Researcher: The target is acyl-coenzyme A thioesterase 13 from Rhabditida, possibly just one domain of it. Our binder is a 63-residue minibinder.

Target sequence: MQVKPLTASSERIVCEMVVGPGHVNAKGTLHGGQTASLTDIITARAVGLTIKDQAMASIELSVSYFLPVSLGDVIEITAYVLKLGRNVAFTEAEFRRRSDGKLAAKGRHTLAILPKQPKSDGAKIAQY

Starting binder: MTQAEKEAKFRRDSKQAYKDYIQSVKDVYRLNPGLAKDEKATMVEWIYENYLGEMRRLRALLN

Here is the predicted structure of the unmutated complex.
């Protein structure tokens, strides 16, 4: 099961995912690690609507968990670009259960925006 | 599960994956009328990547 992007703007992407068997722990609820991975991926995609041809690297990733999300639930995932600087992006993701609209988790992700790399045929490297 | 059952499931799931892909693309255009053309294309590319990933997963289950 895959994350489905729905709407976007310069500061936000809204996605959804159906929680499937591969996403859950033994209790049938969404793994906290899966939520952290989704935070990483989806916030990077939100920055990527604006920032092109530059690599990004995680500086900090954190998640707070509030409510369980059950197998078969649809989770609505909203990634916000809170601040986009030249070298750093500050982002956040909210995880809402579609069934009752309640916030189940919130993630934050700080990304380094790395300088553009030379093309590969420019691989004549200064030796030091 | 028998090989015949695996093949029948693969055909059903592949058909559904393609329908989901097409519907997701339609949803991007319907839900984002004011989004720039290159940004819509970026979202559509993400949806296509998801579809390819799902097809790889389905093929793996067939074997």
């Amino acid at each position: 099961m895959q994350v489905k992007p729905l709407t976007a703007s310069s500061e936000r992407i809204v996605c959804e995912m159906v929680v499937g068997p591969g996403h859950v722990n033994a209790k049938g609820t969404l793994h906290g690690g899966q939520t952290a991975s989704l935070t990483d991926i989806i916030t990077a995609r939100a920055v990527g609507l604006t920032i092109k041809d530059q690599a990004m690297a995680s500086i900090e990733l954190s998640v707070s968990y509030f409510l369980p999300v059950s197998l078969g639930d649809v989770i609505e995932i909203t990634a916000y670009v809170l601040k986009l600087g030249r070298n750093v992006a500050f982002t956040e993701a909210e995880f809402r259960r579609r069934s009752d609209g309640k916030l189940a988790a919130k993630g934050r992700h700080t990304l380094a925006i790395l300088p553009k790399q030379p093309k590969s045929d420019g691989a004549k490297i200064a030796q030091y | 599960m028998t090989q015949a059952e695996k093949e029948a499931k693969f055909r059903r799931d592949s058909k559904q994956a393609y329908k989901d892909y097409i519907q997701s693309v339609k949803d991007v255009y319907r839900l984002n009328p004011g989004l720039a053309k290159d940004e819509k294309a970026t979202m559509v590319e993400w949806i296509y990547e998801n579809y390819l990933g799902e097809m790889r997963r389905l093929r793996a289950l067939l074997n």

Where does it sit?

Modeller: Against the target's N-terminal stretch, Gln2 to Ser9, with strand residues Ile13 and Cys15, a helix carrying Ile41, Ile42, Arg45, Gly48 and Leu49, and Lys52 in a loop. The binder presents two helices and their connecting loop. All structures and outcomes here are computed, with no experimental support.

Researcher: Consider L31W, in the first helix. Does it raise, lower or preserve binding?

Modeller: It lowers predicted binding sharply. Leu31 rests against the target's Leu6 and Thr7, whereas the tryptophan variant has no reliable placement. The large ring may not fit there.

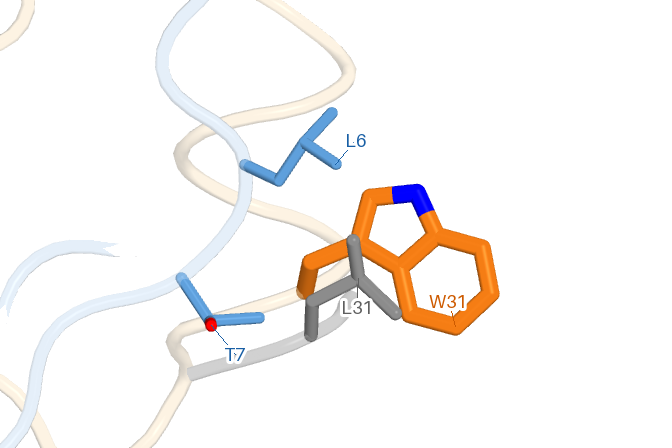
L31W beside target Leu6 and Thr7, with the old side chain gray, the new one orange and target residues blue, as in the other close-ups. Each close-up shows one of several predicted models, with close polar atoms joined by dashes; the text counts only contacts that most of the models share.

Researcher: What would you expect from E39N+T42M, in the second helix?

Modeller: Expect stronger binding, probably. Glu39 only grazes target Leu49, but Asn39 lies against it and hydrogen-bonds to its backbone and to Lys52. Met42 gives up threonine's hydrogen bond to Lys52 and covers target Gly48 and Leu49. Binder Asp38 also gains a salt bridge to Lys52. The credit is shared, and this variant becomes the incumbent.

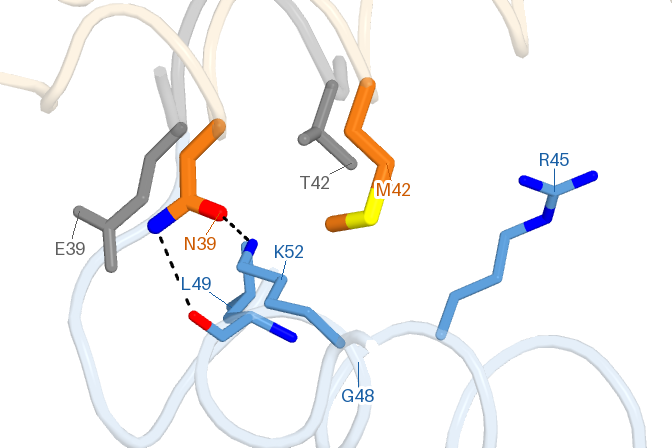
E39N+T42M with target Arg45, Gly48, Leu49 and Lys52.

Researcher: Is the N39D variant worse than the incumbent?

Modeller: Yes, predicted to be far worse. Asp39 forms a salt bridge with target Lys52, but binder Asp38 loses its own, and the hydrogen bond to the target's Leu49 backbone disappears. Asparagine's amide can donate a hydrogen bond and a carboxylate cannot, which plausibly explains the cost.

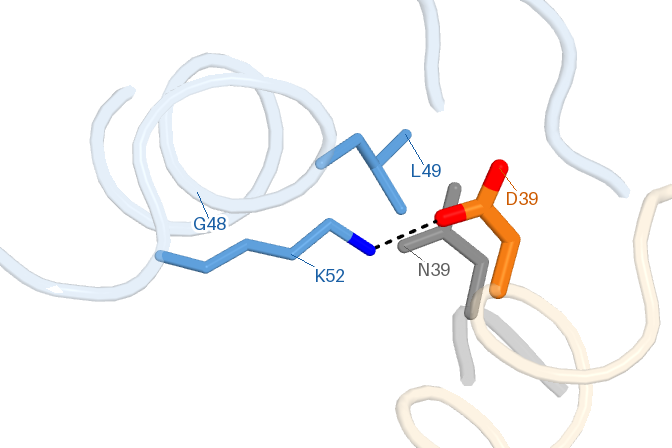
N39D with target Gly48, Leu49 and Lys52.

Researcher: What is your best estimate for W46S+E54L, both in the second helix?

Modeller: It weakens binding, by this estimate. Trp46 touches the target's Val3, Pro5, Ile13, Cys15, Ile42 and Arg45, and hydrogen-bonds to the Val3 backbone. The variant sits differently, with Ser46 brushing target Ile59 and Leu54 moving from near Gln2 to Pro115. Serine probably cannot fill the ring's space, though the two changes aren't separated.

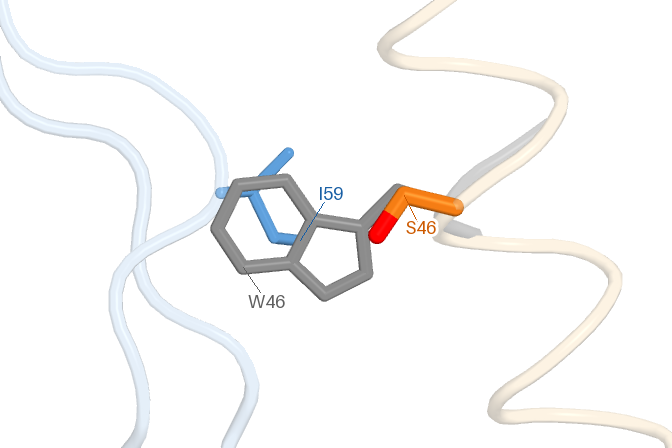
W46S near target Ile59, with the old binder laid onto the new pose.

Researcher: Consider A4E+N50L, one in each helix. What happens to binding?

Modeller: Predicted binding is roughly preserved, so the incumbent stays. Binder position 4 has no lasting contact either way. The pose shifts: Asn50's hydrogen bond to the target's Val3 backbone gives way to Leu50 touching target Asn87 and Ala112, and binder Asp27 loses its salt bridge to target Lys4. Gains and losses may cancel.

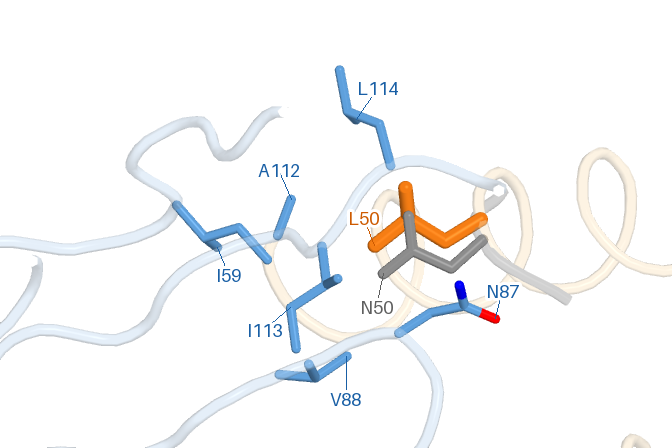
N50L with target Ile59, Asn87, Val88 and Ala112 to Leu114, with the old binder laid onto the new pose.

Researcher: What would you expect from W46F+E49R?

Modeller: Expect much weaker binding, likely. No dependable arrangement emerges. The ring at 46 shrinks, and binder Glu49, which pairs with target Arg45, becomes a positive charge that could repel it. Either might be responsible.

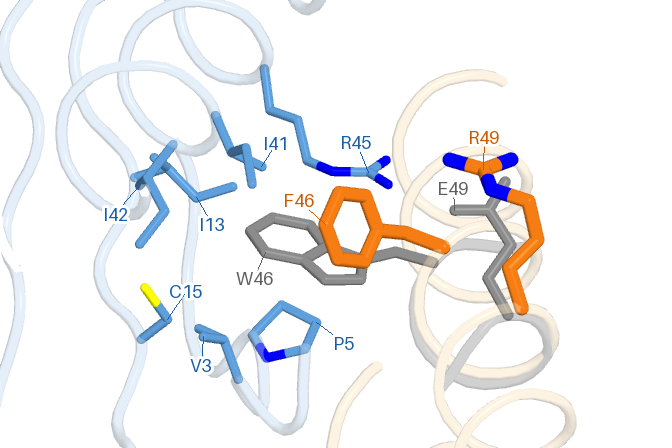
W46F+E49R laid onto the earlier pose, near target Pro5, Ile13, Cys15 and Arg45.

Researcher: Is V28A+L31Y, in the first helix, worse than the incumbent?

Modeller: Yes, far worse in the prediction, with no settled position on the target. In the incumbent, Val28 skims target Pro5, and Leu31 skims Leu6 and Thr7. An aromatic ring at 31 may again be awkward, but trimming Val28 could contribute.

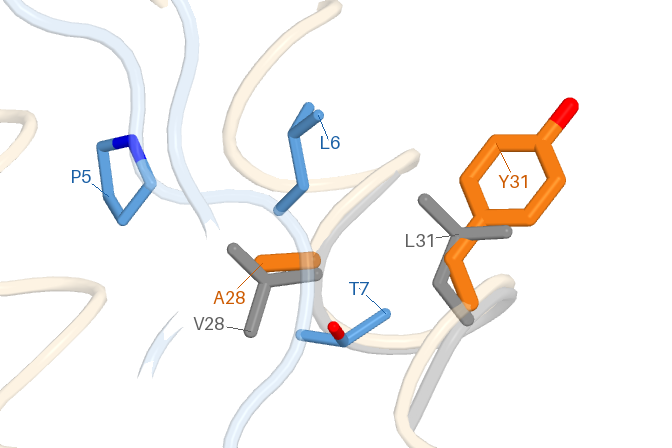
V28A+L31Y laid onto the earlier pose, beside target Pro5, Leu6 and Thr7.

Researcher: Could you estimate whether L31E strengthens, weakens or preserves binding?

Modeller: Strengthens, by this estimate, and it joins the incumbent. Glutamate touches target Leu6 and Thr7 as lightly as leucine does, so the contacts don't explain the gain. A flexible polar side chain may simply suit the interface's edge.

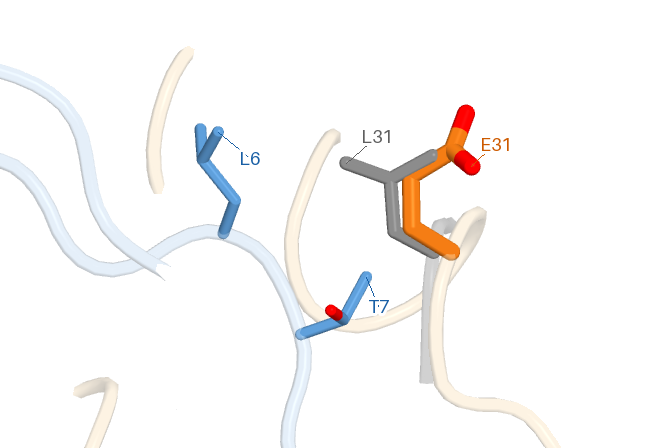
L31E beside target Leu6 and Thr7.

Researcher: Consider D27G+D38E, one in each helix. Does it raise, lower or preserve binding?

Modeller: It lowers predicted binding greatly. Gly27 loses the salt bridge to target Lys4, and glycine also tends to loosen helices. The longer Glu38 still touches target Lys52, but without Asp38's salt bridge. Both pairings vanish together, so I can't divide the blame.

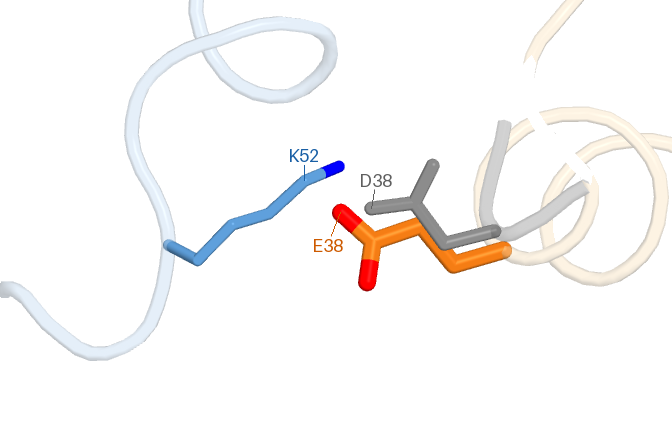
D38E beside target Lys52.

Researcher: What would you expect from W46F alone?

Modeller: Expect far weaker binding, probably. The binder has no convincing placement even with its Glu49 intact. Phenylalanine is aromatic too, but apparently too small to stand in for tryptophan across target Pro5, Ile13, Cys15 and Arg45. It also lacks the ring NH.

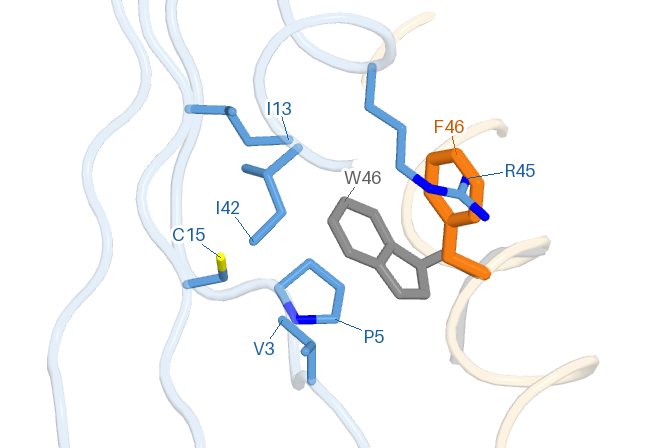
W46F laid onto the earlier pose, with target Val3, Pro5, Ile13, Cys15, Ile42 and Arg45.

Researcher: Is S24N+W46R worse than the incumbent?

Modeller: Yes, predicted to be much worse, and its position is unresolved. Ser24, in the first helix, only brushes target Lys4. I suspect Arg46 more, since it would bring a positive charge to a mostly nonpolar patch beside target Arg45.

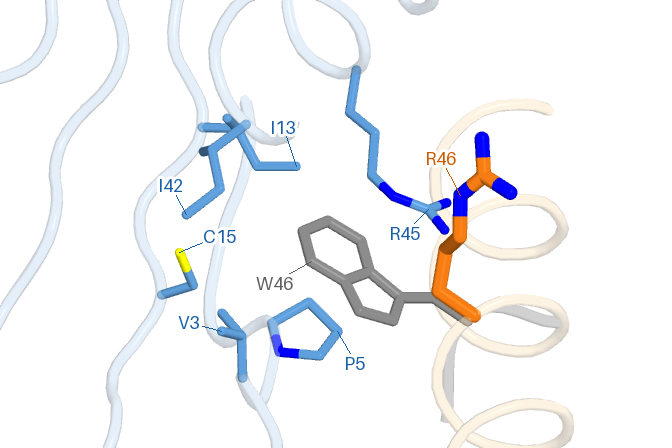
W46R laid onto the earlier pose, near target Pro5, Ile13, Cys15 and Arg45.

Researcher: What is your best estimate for V28F+N50I?

Modeller: It strengthens binding, by this estimate, and both changes enter the incumbent. Where Val28 grazes target Pro5, Phe28 lies along Leu6, Thr7 and Ala8. Ile50 trades asparagine's backbone hydrogen bond for nonpolar contact with target Val3 and Pro5. Binder Ser24 and Asp27 close in on target Lys4, while Trp46 loses its hydrogen bond. Broader coverage of the N-terminal stretch seems to outweigh the lost bonds, though neither change is isolated.

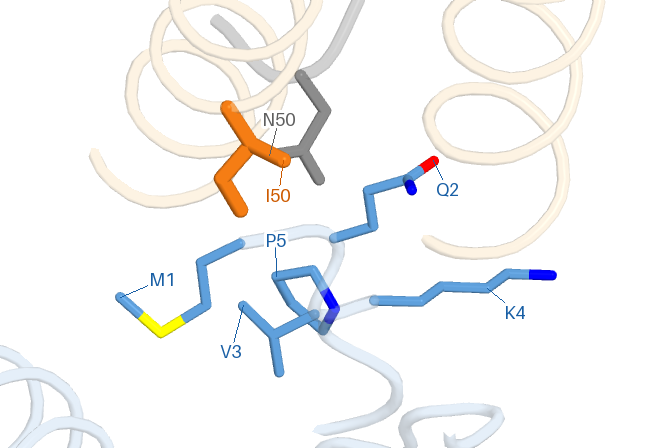
N50I beside target Met1, Gln2, Val3, Lys4 and Pro5.

Researcher: Consider L35F+I47Y, in the loop and second helix. What happens to binding?

Modeller: Predicted binding drops steeply. Phe35 keeps leucine's contact with target Ala8 and adds Leu49. Tyr47 stays against target Pro5 and adds a hydrogen bond to its backbone. However, binder Ser24 and Asp27 lose target Lys4, salt bridge included. The bulkier rings may push the first helix away.

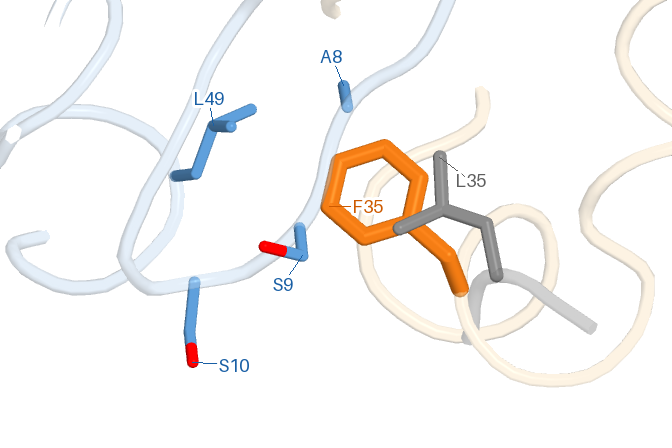
L35F with target Ala8, Ser9, Ser10 and Leu49.

Researcher: What would you expect from L35H?

Modeller: Expect much weaker binding, likely. His35 keeps the contact with target Ala8, hydrogen-bonds to its backbone and reaches Ser9. Binder Met42 shifts from target Lys52 to Gly48 and Leu49, and binder Met43 loses Leu49. These exchanges don't clearly explain such a large drop, though a ring may fit this loop poorly.

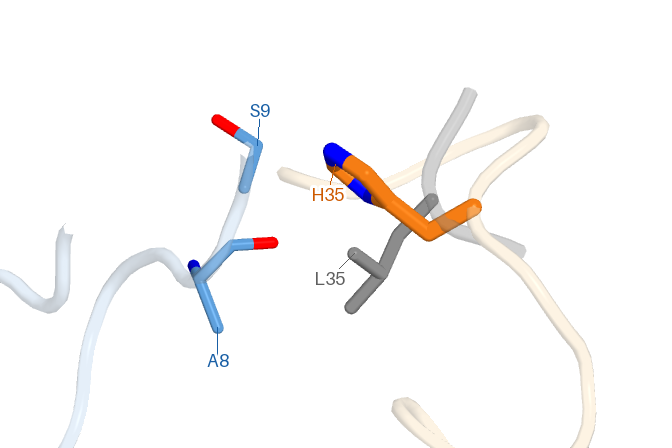
L35H beside target Ala8 and Ser9.

Researcher: Is the W46D variant worse than the incumbent?

Modeller: Yes, predicted to be far worse, with no trustworthy pose. Aspartate could in principle pair with target Arg45, but a short, charged side chain probably leaves Pro5, Ile13, Cys15 and Ile42 uncovered.

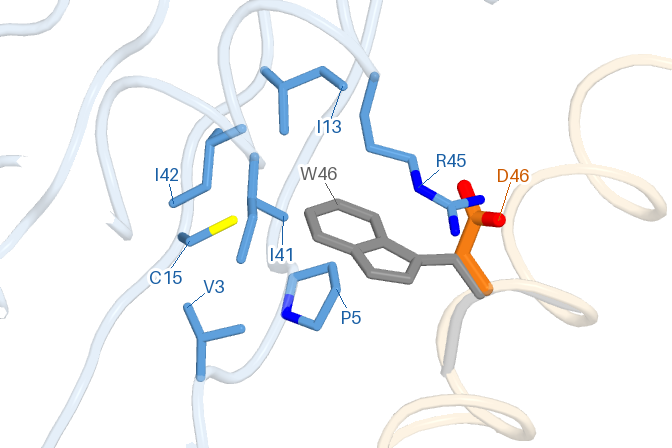
W46D laid onto the earlier pose, near target Pro5, Ile13, Cys15, Ile42 and Arg45.

Researcher: Could you estimate the effect of M43Q+E54H, in the second helix?

Modeller: It weakens binding greatly, by this estimate, and no clear binding mode remains. Met43 nestles among target Pro5, Ala8, Ile13 and Leu49, while Glu54 touches only Gln2. A polar amide in that greasy setting is the likelier cause, although His54 may contribute.

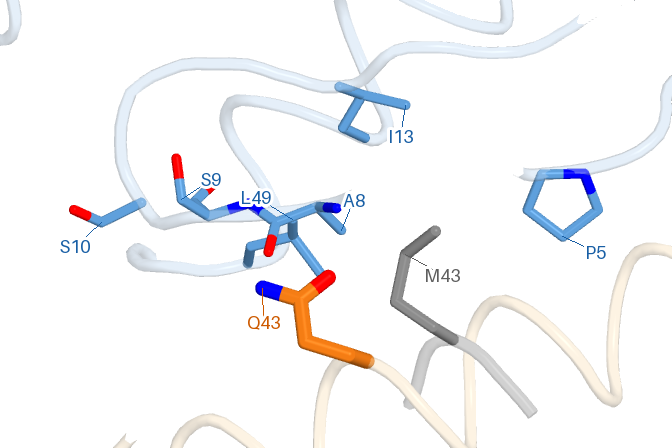
M43Q with target Pro5, Ala8, Ser9, Ser10, Ile13 and Leu49.

Researcher: Consider W46Q+I50F. Does it raise, lower or preserve binding?

Modeller: It lowers predicted binding by a wide margin. Gln46 keeps target Pro5 and hydrogen-bonds to Arg45, but loses Ile13, Cys15 and Ile42. Phe50 leaves Pro5 to lie along target Gln2, Val3 and Lys4, and binder Asp27 loses its salt bridge. New polar contacts apparently don't compensate for the lost nonpolar fit.

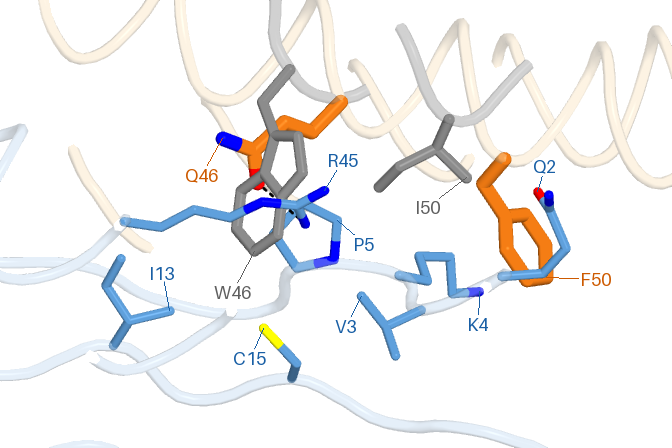
W46Q+I50F with target Gln2 to Pro5, Ile13, Cys15 and Arg45.

Researcher: Which design is best overall?

Modeller: The one carrying V28F+L31E+E39N+T42M+N50I. It is predicted to bind far better than the start, with a confidently modelled interface.

Final binder: MTQAEKEAKFRRDSKQAYKDYIQSVKDFYRENPGLAKDNKAMMVEWIYEIYLGEMRRLRALLN

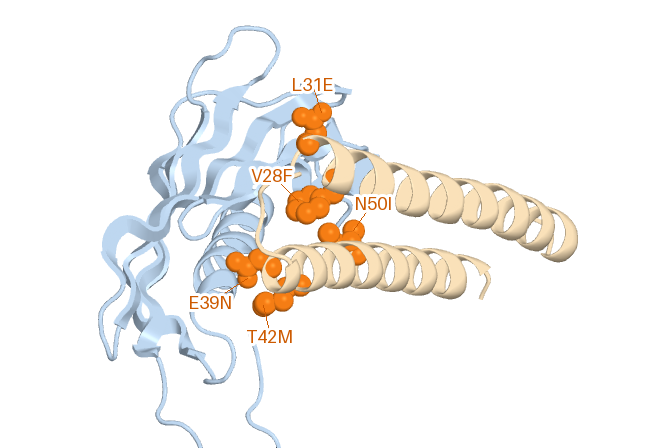
The final complex, with the target pale blue, the binder pale orange and side chains that differ from the start as orange spheres.

Researcher: So what does this target want from a binder?

Modeller: The predictions favor a nonpolar centre, with binder Trp46 over target Pro5, Ile13, Cys15, Ile42 and Arg45, and Met43 beside it. Every variant replacing that tryptophan fares worse. Along the target's N-terminal stretch, they favor Phe28 and Ile50 as a pair, keeping Leu35 and Ile47, with Asn32 hydrogen-bonding to the backbone of target Leu6 and Ala8.

Around the rim, the favored design pairs binder Asp27, Asp38 and Glu49 with target Lys4, Lys52 and Arg45 respectively. It has a neutral amide at 39 for the target's Leu49 backbone, methionine at 42 and glutamate at 31. The predictions argue against rings at binder positions 31 and 35, aspartate at 39, probably a polar residue at 43, and extra contacts bought at the expense of the existing fit.